Scientist: The target is the uncharacterized protein YjpA from Bacillus subtilis: MYTYLMLTMRTEKFNQEHVAGHYEFLDRLQAEKRLKMFGPFSDATGGAYVIEADSLEEAAEIGHADPLVASGSSELTIKEWKLKK

The starting antibody Fv, numbered sequentially along each chain, is: VH: EVQLLESGGGLVQPGGSLRLSCAASGFTVIEYIMSWVRQAPGKGLEWVSSILPFSDLTYYADSVKGRFTISRDNSKNTLYLQMNSLRAEDTAVYYCARVLYGVSNWNNEDDVWGQGTTVTVSS VL: QAVLTQPASLSASPGASASLTCTLRSGIDVGRKIIYWYQQKPGSPPQYLLRYLSDSDKQQGSGVPSRFSGSKDASANAGILLISGLQSEDEADYYCMIFPPIILVFGGGTKLTVL

Co-folded model of the target and the binder:
């Protein structure tokens, strides 16, 4: 399992109707014990969440199921994060 | 000592307006999803409105959409509900609530509800 | 077709256990939802009890006795609030809620009577 930072920055096509679906997607990740943290950015430009996955390919499959990303409301960037606590 | 204290309820005629306030202490309102929930006499709990952290995105139950406006004043750490075009069916106790999303290590805070403020819409 | 269904009332004796159910509408999987529980006594606001996703992912409200606990019955698609060692002060209305974030979806409530 590796740690991935999932950055979801709003696009010009952002529509708040997809935000509820995004939280439902995070609920699923939490139920699967994959979601480690999440939150919006204070400047309202988007948010991020952190997951565990076996590979970048798996992280991408997970992240593209996010309604914010699938609708084009947000652009997804994924980074494998060698996080120190 | 996280607390929420509602005020601004009262008796109003149909078609009138009221503004409810919810003063928060012990936490910063902008950082949480904040909600209004109401309870008509002898009835259950009904969600009214929510505001998301930082983004000011707001959501409303169909029964109040277009008539009610949720907002917050970050300098006063206070949540508001502006209620316009009030109807008899809006008669209820109105609660503000901080409901925590999630469980475990980063979400071990309690949900918090205020004491409520009563709105009566009557001729 | 209510989203959450609770029995309207339940009675149990002091010292016994009460099992309060919160059944989710078909199409909503209880296994994926955090179930929130609230107690409300007459004339008072709802009081937060606990939220439960799984035995490893749950949160008990501050000051809520351990005799209150959450669980799920997957075969019934239901969340469960268990109250053991019932006391007279446990007589109240109990609401379940799911938080499909943003919207708070409540059950109709169960009036628990302790006889």
């Amino acid at each position: 399992m590796y740690t991935y930072l999932m950055l979801t920055m709003r696009t010009e096509k952002f529509n708040q109707e997809h935000v509820a679906g995004h939280y439902e997607f995070l609920d699923r990740l939490q139920a699967e014990k994959r979601l480690k943290m999440f939150g919006p950015f204070s400047d309202a430009t988007g948010g991020a969440y952190v997951i565990e996955a076996d590979s970048l390919e798996e992280a991408a499959e997970i992240g593209h199921a996010d309604p914010l990303v699938a609708s084009g409301s947000s652009e997804l960037t994924i980074k494998e994060w060698k996080l120190k606590k | 000592e996280v607390q929420l204290l509602e005020s601004g309820g009262g008796l109003v005629q149909p078609g009138g307006s009221l503004r409810l306030s919810c003063a928060a202490s012990g936490f910063t309102v902008i950082e949480y999803i904040m909600s209004w929930v109401r309870q008509a006499p002898g009835k259950g709990l009904e969600w009214v409105s929510s505001i998301l952290p930082f983004s000011d995105l707001t959501y409303y139950a169909d029964s109040v959409k277009g008539r009610f406006t949720i907002s917050r004043d970050n300098s006063k750490n206070t949540l508001y509900l502006q209620m316009n075009s009030l109807r008899a069916e809006d008669t209820a106790v109105y609660y503000c609530a901080r409901v925590l999303y999630g469980v475990s290590n980063w979400n071990n805070e309690d949900d918090v509800w205020g004491q409520g403020t009563t709105v009566t819409v009557s001729s | 077709q209510a989203v959450l269904t609770q029995p309207a009332s339940l009675s149990a004796s002091p010292g016994a256990s009460a099992s309060l159910t919160c059944t989710l509408r078909s199409g909503i999987d209880v296994g994926r939802k955090i179930i929130y529980w609230y107690q409300q006594k007459p004339g008072s606001p709802p009081q937060y009890l606990l939220r439960y996703l799984s035995d490893s992912d749950k949160q008990q409200g501050s000051g809520v006795p351990s005799r209150f606990s959450g669980s799920k019955d997957a075969s019934a698609n239901a969340g469960i609030l268990l109250i053991s060692g019932l006391q007279s002060e446990d007589e109240a209305d109990y609401y379940c809620m799911i938080f499909p974030p943003i919207i708070l979806v409540f059950g109709g409530g169960t009036k628990l009577t302790v006889l």

Colleague: All structures and outcomes here are computed predictions, not measurements.

Scientist: The first round is heavy P53E + heavy W106Y + light P101E. Heavy P53 grazes target P40, heavy W106 lies against target K36 and F38, and light P101 meets target Y23. What happens?

Colleague: Predicted affinity decreases, so the starting design remains the current lead. The pose shifts. Heavy E53 hydrogen-bonds to target Y23, but light E101 leaves that ring, and heavy Y106 loses target F38. Poorer aromatic packing may be the cost.

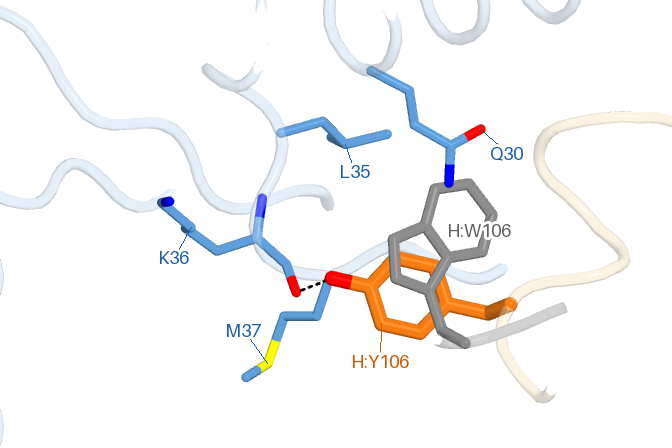
Heavy W106Y near target L35 and K36, with the old binder overlaid on the new pose (old side chain gray, new orange, target residues blue). In every panel, a dashed line is a polar contact in that particular model; the discussion ignores those that don't recur across predictions.

Scientist: What about heavy L57H + heavy Y101L + light D57F? Heavy L57 touches target F14 and Q16, heavy Y101 hydrogen-bonds to target Y23 and D27, and light D57 forms a salt bridge with target K33.

Colleague: The modelled interface deteriorates. In a shifted pose, heavy H57 loses target F14, heavy L101 touches only target F38, and light F57 meets target K33 without a countercharge. The lost polar bonds plausibly matter, though no swap is isolated.

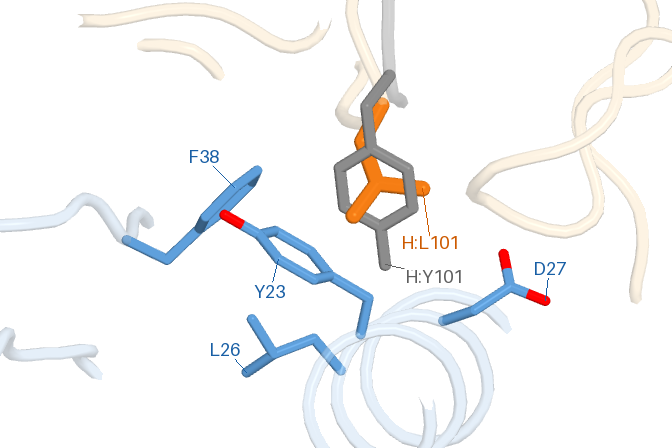
Heavy Y101L with target Y23, D27 and F38.

Scientist: And heavy L57W + light L53V? The latter leucine rests on target Q30 and A31, in a helix.

Colleague: This is expected to reduce affinity. Heavy W57 adds target R10 and V19, but light V53 loses steady contact, perhaps being too short. Heavy Y101 also loses its bonds to the target backbone.

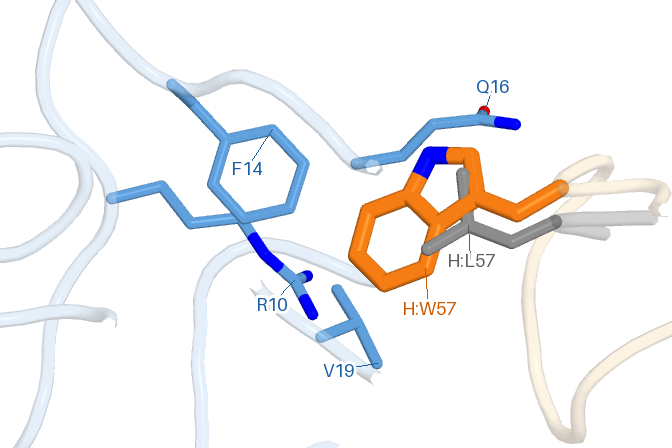
Heavy L57W with target R10, F14, Q16 and V19.

Scientist: How about heavy L57D + heavy V99I? The leucine covers target F14 and Q16, while the valine has no stable contact.

Colleague: The pair is predicted to be harmful. Heavy D57 only skims that patch, and heavy I99 gains nothing. Aspartate probably suits target F14's nonpolar ring poorly.

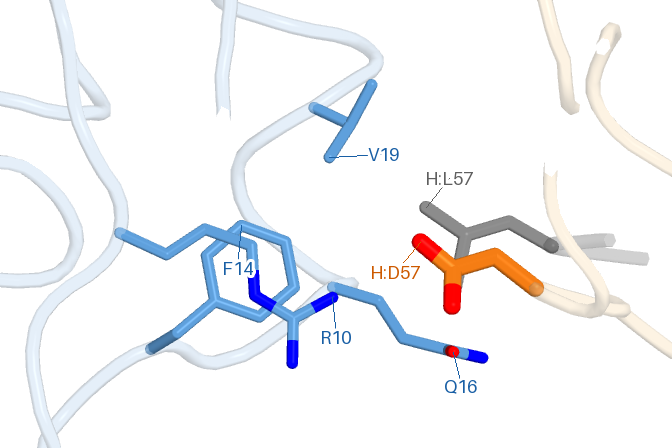
Heavy L57D with target R10, F14 and Q16.

Scientist: Next is heavy L57Y + heavy T58Q + light I102Y. Beside that same leucine, heavy T58 makes a backbone hydrogen bond to target Q16. Light I102 sits against target V19 and A20.

Colleague: Predicted affinity decreases sharply. No reliable pose emerges, so contacts cannot explain why.

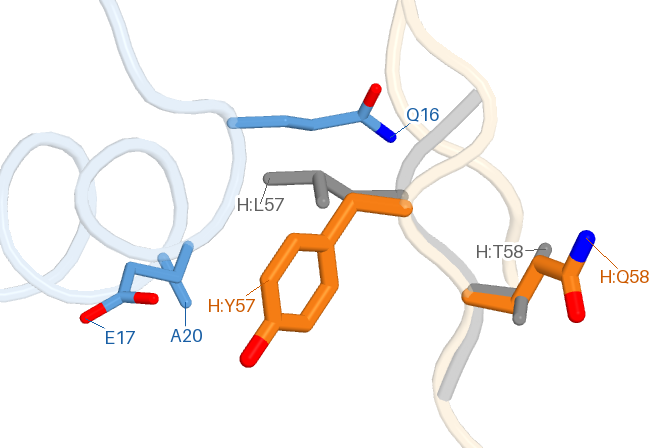
Heavy L57Y + heavy T58Q near target Q16, E17 and A20, with the old binder overlaid on the new pose.

Scientist: What of light I34T + light P101G? The isoleucine brushes target Q30, and the proline, in CDR-L3, leans on target Y23.

Colleague: The modelled interface improves greatly, making this the current lead. Light T34 still brushes target Q30, and light G101 only skims target A20, Y23 and E24. Elsewhere, light I102 gains target Y23, heavy F54 gains target P40, and heavy W106 gains target M37. Glycine may give the loops room to settle.

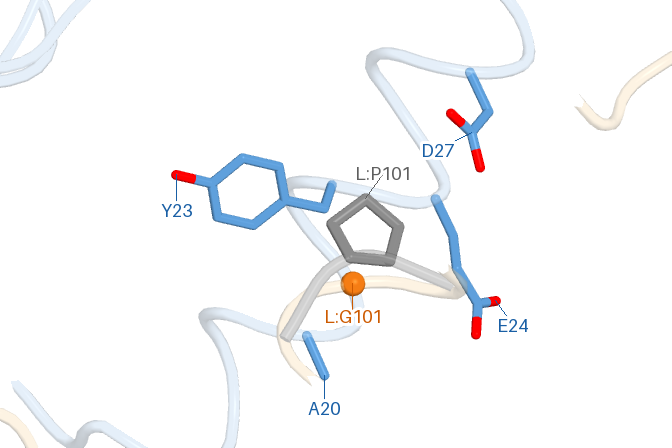
Light P101G with target A20, Y23, E24 and D27.

Scientist: Then heavy P53E + light G101P? Heavy P53 now rests on target P40, while the glycine hardly touches the target helix.

Colleague: That is expected to reduce affinity. Heavy E53 hydrogen-bonds to target Y23, and light P101 meets target A20 and Y23. However, heavy F54 and W106 lose their recent gains, which may outweigh this.

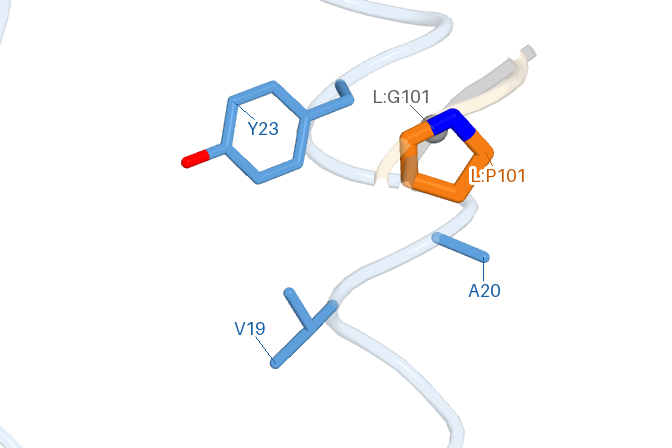
Light G101P with target V19, A20 and Y23.

Scientist: And light G101P alone, replacing that faint contact?

Colleague: Predicted affinity decreases. Proline presses against target A20, Y23 and E24, yet heavy P53 and F54 lose target P40. Since light T34 is retained, the glycine itself matters, probably through its small size or flexibility.

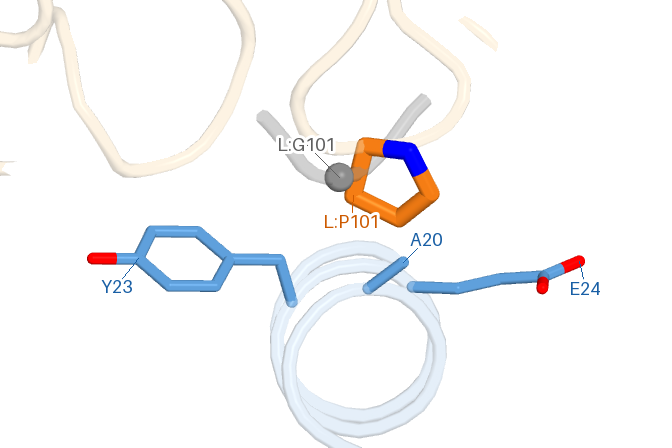
Light G101P with target A20, Y23 and E24.

Scientist: Consider heavy P53W + heavy W106Y + light G101V. Heavy P53 touches target P40, heavy W106 touches target M37 and F38, and light G101 skims the helix.

Colleague: The modelled interface deteriorates severely, leaving no trustworthy pose. Crowding is conceivable, but the cause is unresolved.

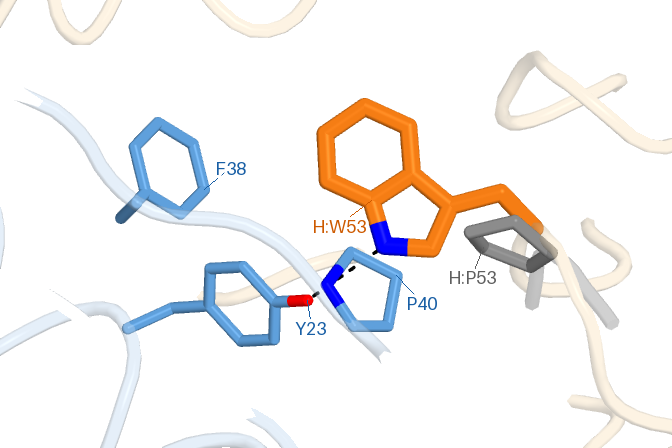
Heavy P53W with target Y23, F38 and P40.

Scientist: What does light I102F do? The isoleucine now lies against target Y23.

Colleague: It is predicted to be harmless but no better, so isoleucine stays. The ring adds target V19 and A20, while heavy P53 and F54 lose target P40. These changes may cancel.

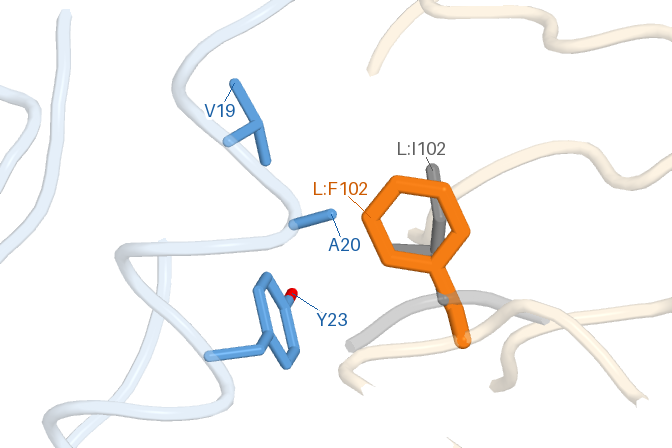
Light I102F with target V19, A20 and Y23.

Scientist: And heavy L52V, in CDR-H2, where leucine just grazes target V19?

Colleague: This swap is predicted to be harmful. Valine makes no lasting contact, and heavy Y101 loses target Y23, although heavy D56 gains a salt bridge to target R10. Leucine may help position neighbouring loops.

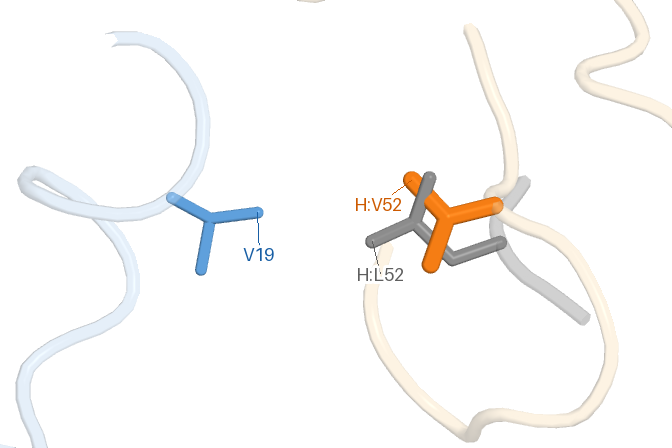
Heavy L52V with target V19.

Scientist: How about heavy G102L + heavy V103F + light R32Y? In CDR-H3, the glycine brushes target Q30 and F38, and the valine makes a backbone hydrogen bond to target Q30. The arginine lies against target R28 and A31.

Colleague: This is expected to enhance affinity and becomes the current lead. Heavy L102 nestles against target L26, D27, Q30 and F38, while heavy F103 only grazes target Q30. Light Y32 keeps arginine's packing without its charge. Filling space and relieving repulsion from target R28 could both contribute.

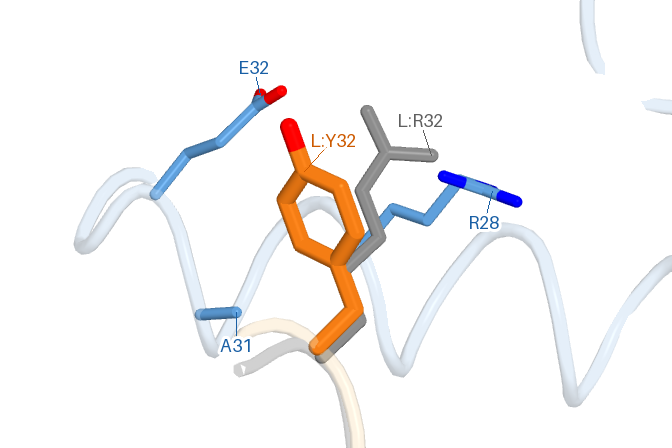
Light R32Y with target R28, A31 and E32.

Scientist: What about light D57T, at the salt bridge to target K33?

Colleague: Predicted affinity is essentially unchanged, and aspartate stays. Threonine has no stable contact, but new packing, including heavy I33 on target Y23, may compensate.

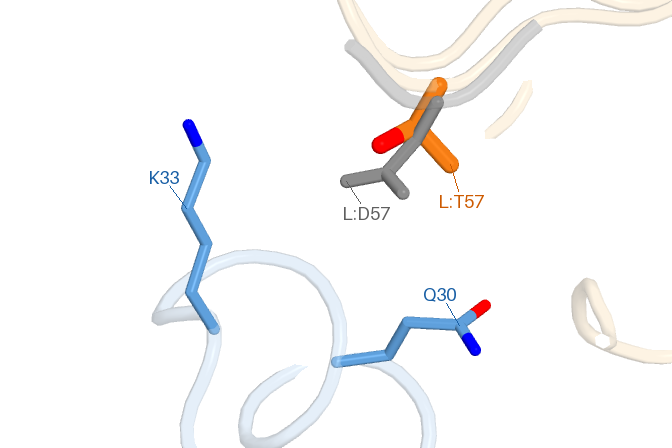
Light D57T with target Q30 and K33.

Scientist: And light F99R? The phenylalanine scarcely reaches target D27.

Colleague: Predicted affinity increases slightly, so the swap is kept. Arginine forms a salt bridge with target D27, and light G101 gains a backbone hydrogen bond to target E24. Heavy Y101 loses its bonds to target Y23 and D27, perhaps limiting the benefit.

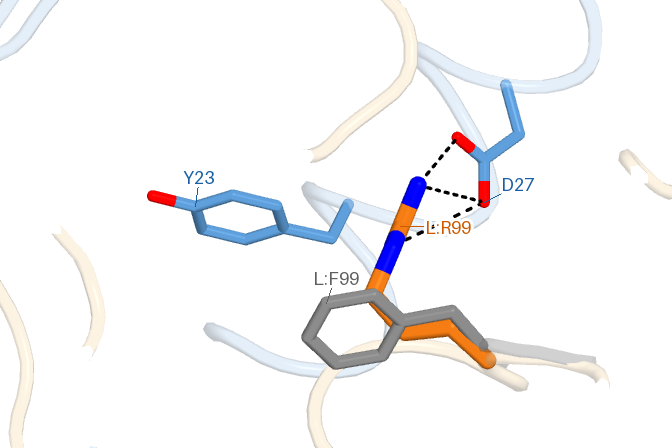
Light F99R with target Y23 and D27.

Scientist: Which design is best overall?

Colleague: It carries heavy G102L + heavy V103F + light R32Y + light I34T + light F99R + light P101G, with a confidently modelled interface far better than the starting one: VH: EVQLLESGGGLVQPGGSLRLSCAASGFTVIEYIMSWVRQAPGKGLEWVSSILPFSDLTYYADSVKGRFTISRDNSKNTLYLQMNSLRAEDTAVYYCARVLYLFSNWNNEDDVWGQGTTVTVSS VL: QAVLTQPASLSASPGASASLTCTLRSGIDVGYKTIYWYQQKPGSPPQYLLRYLSDSDKQQGSGVPSRFSGSKDASANAGILLISGLQSEDEADYYCMIRPGIILVFGGGTKLTVL

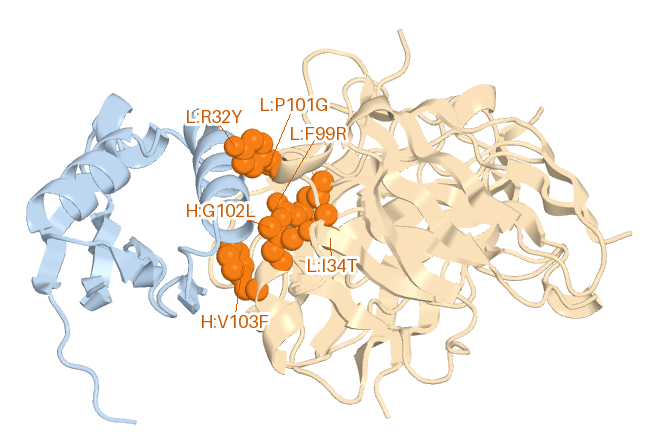
The final complex, with the target pale blue, the binder pale orange and side chains that differ from the start as orange spheres.

Scientist: So what does this target want from a binder?

Colleague: The predictions favor nonpolar packing bordered by complementary charges. Heavy I33, heavy Y101 and light I102 surround target Y23. Heavy L102 covers target D27 and Q30, heavy F103 ends up against target L26, L35 and F38, and heavy F54 meets target P40. Heavy L57 covers target F14, while heavy T58 and Y59 hydrogen-bond to target Q16.

They also favor positive light R99 and K33 opposite target D27 and E24, neutral light Y32 beside target R28, and glycine at light 101. Light D57 pairs with target K33 but appears replaceable, and light 102 tolerates phenylalanine.

The predictions argue against proline at light 101 and valine at heavy 52. Replacing heavy P53, L57, Y101 or W106 also looks risky, though that evidence comes only from combined swaps.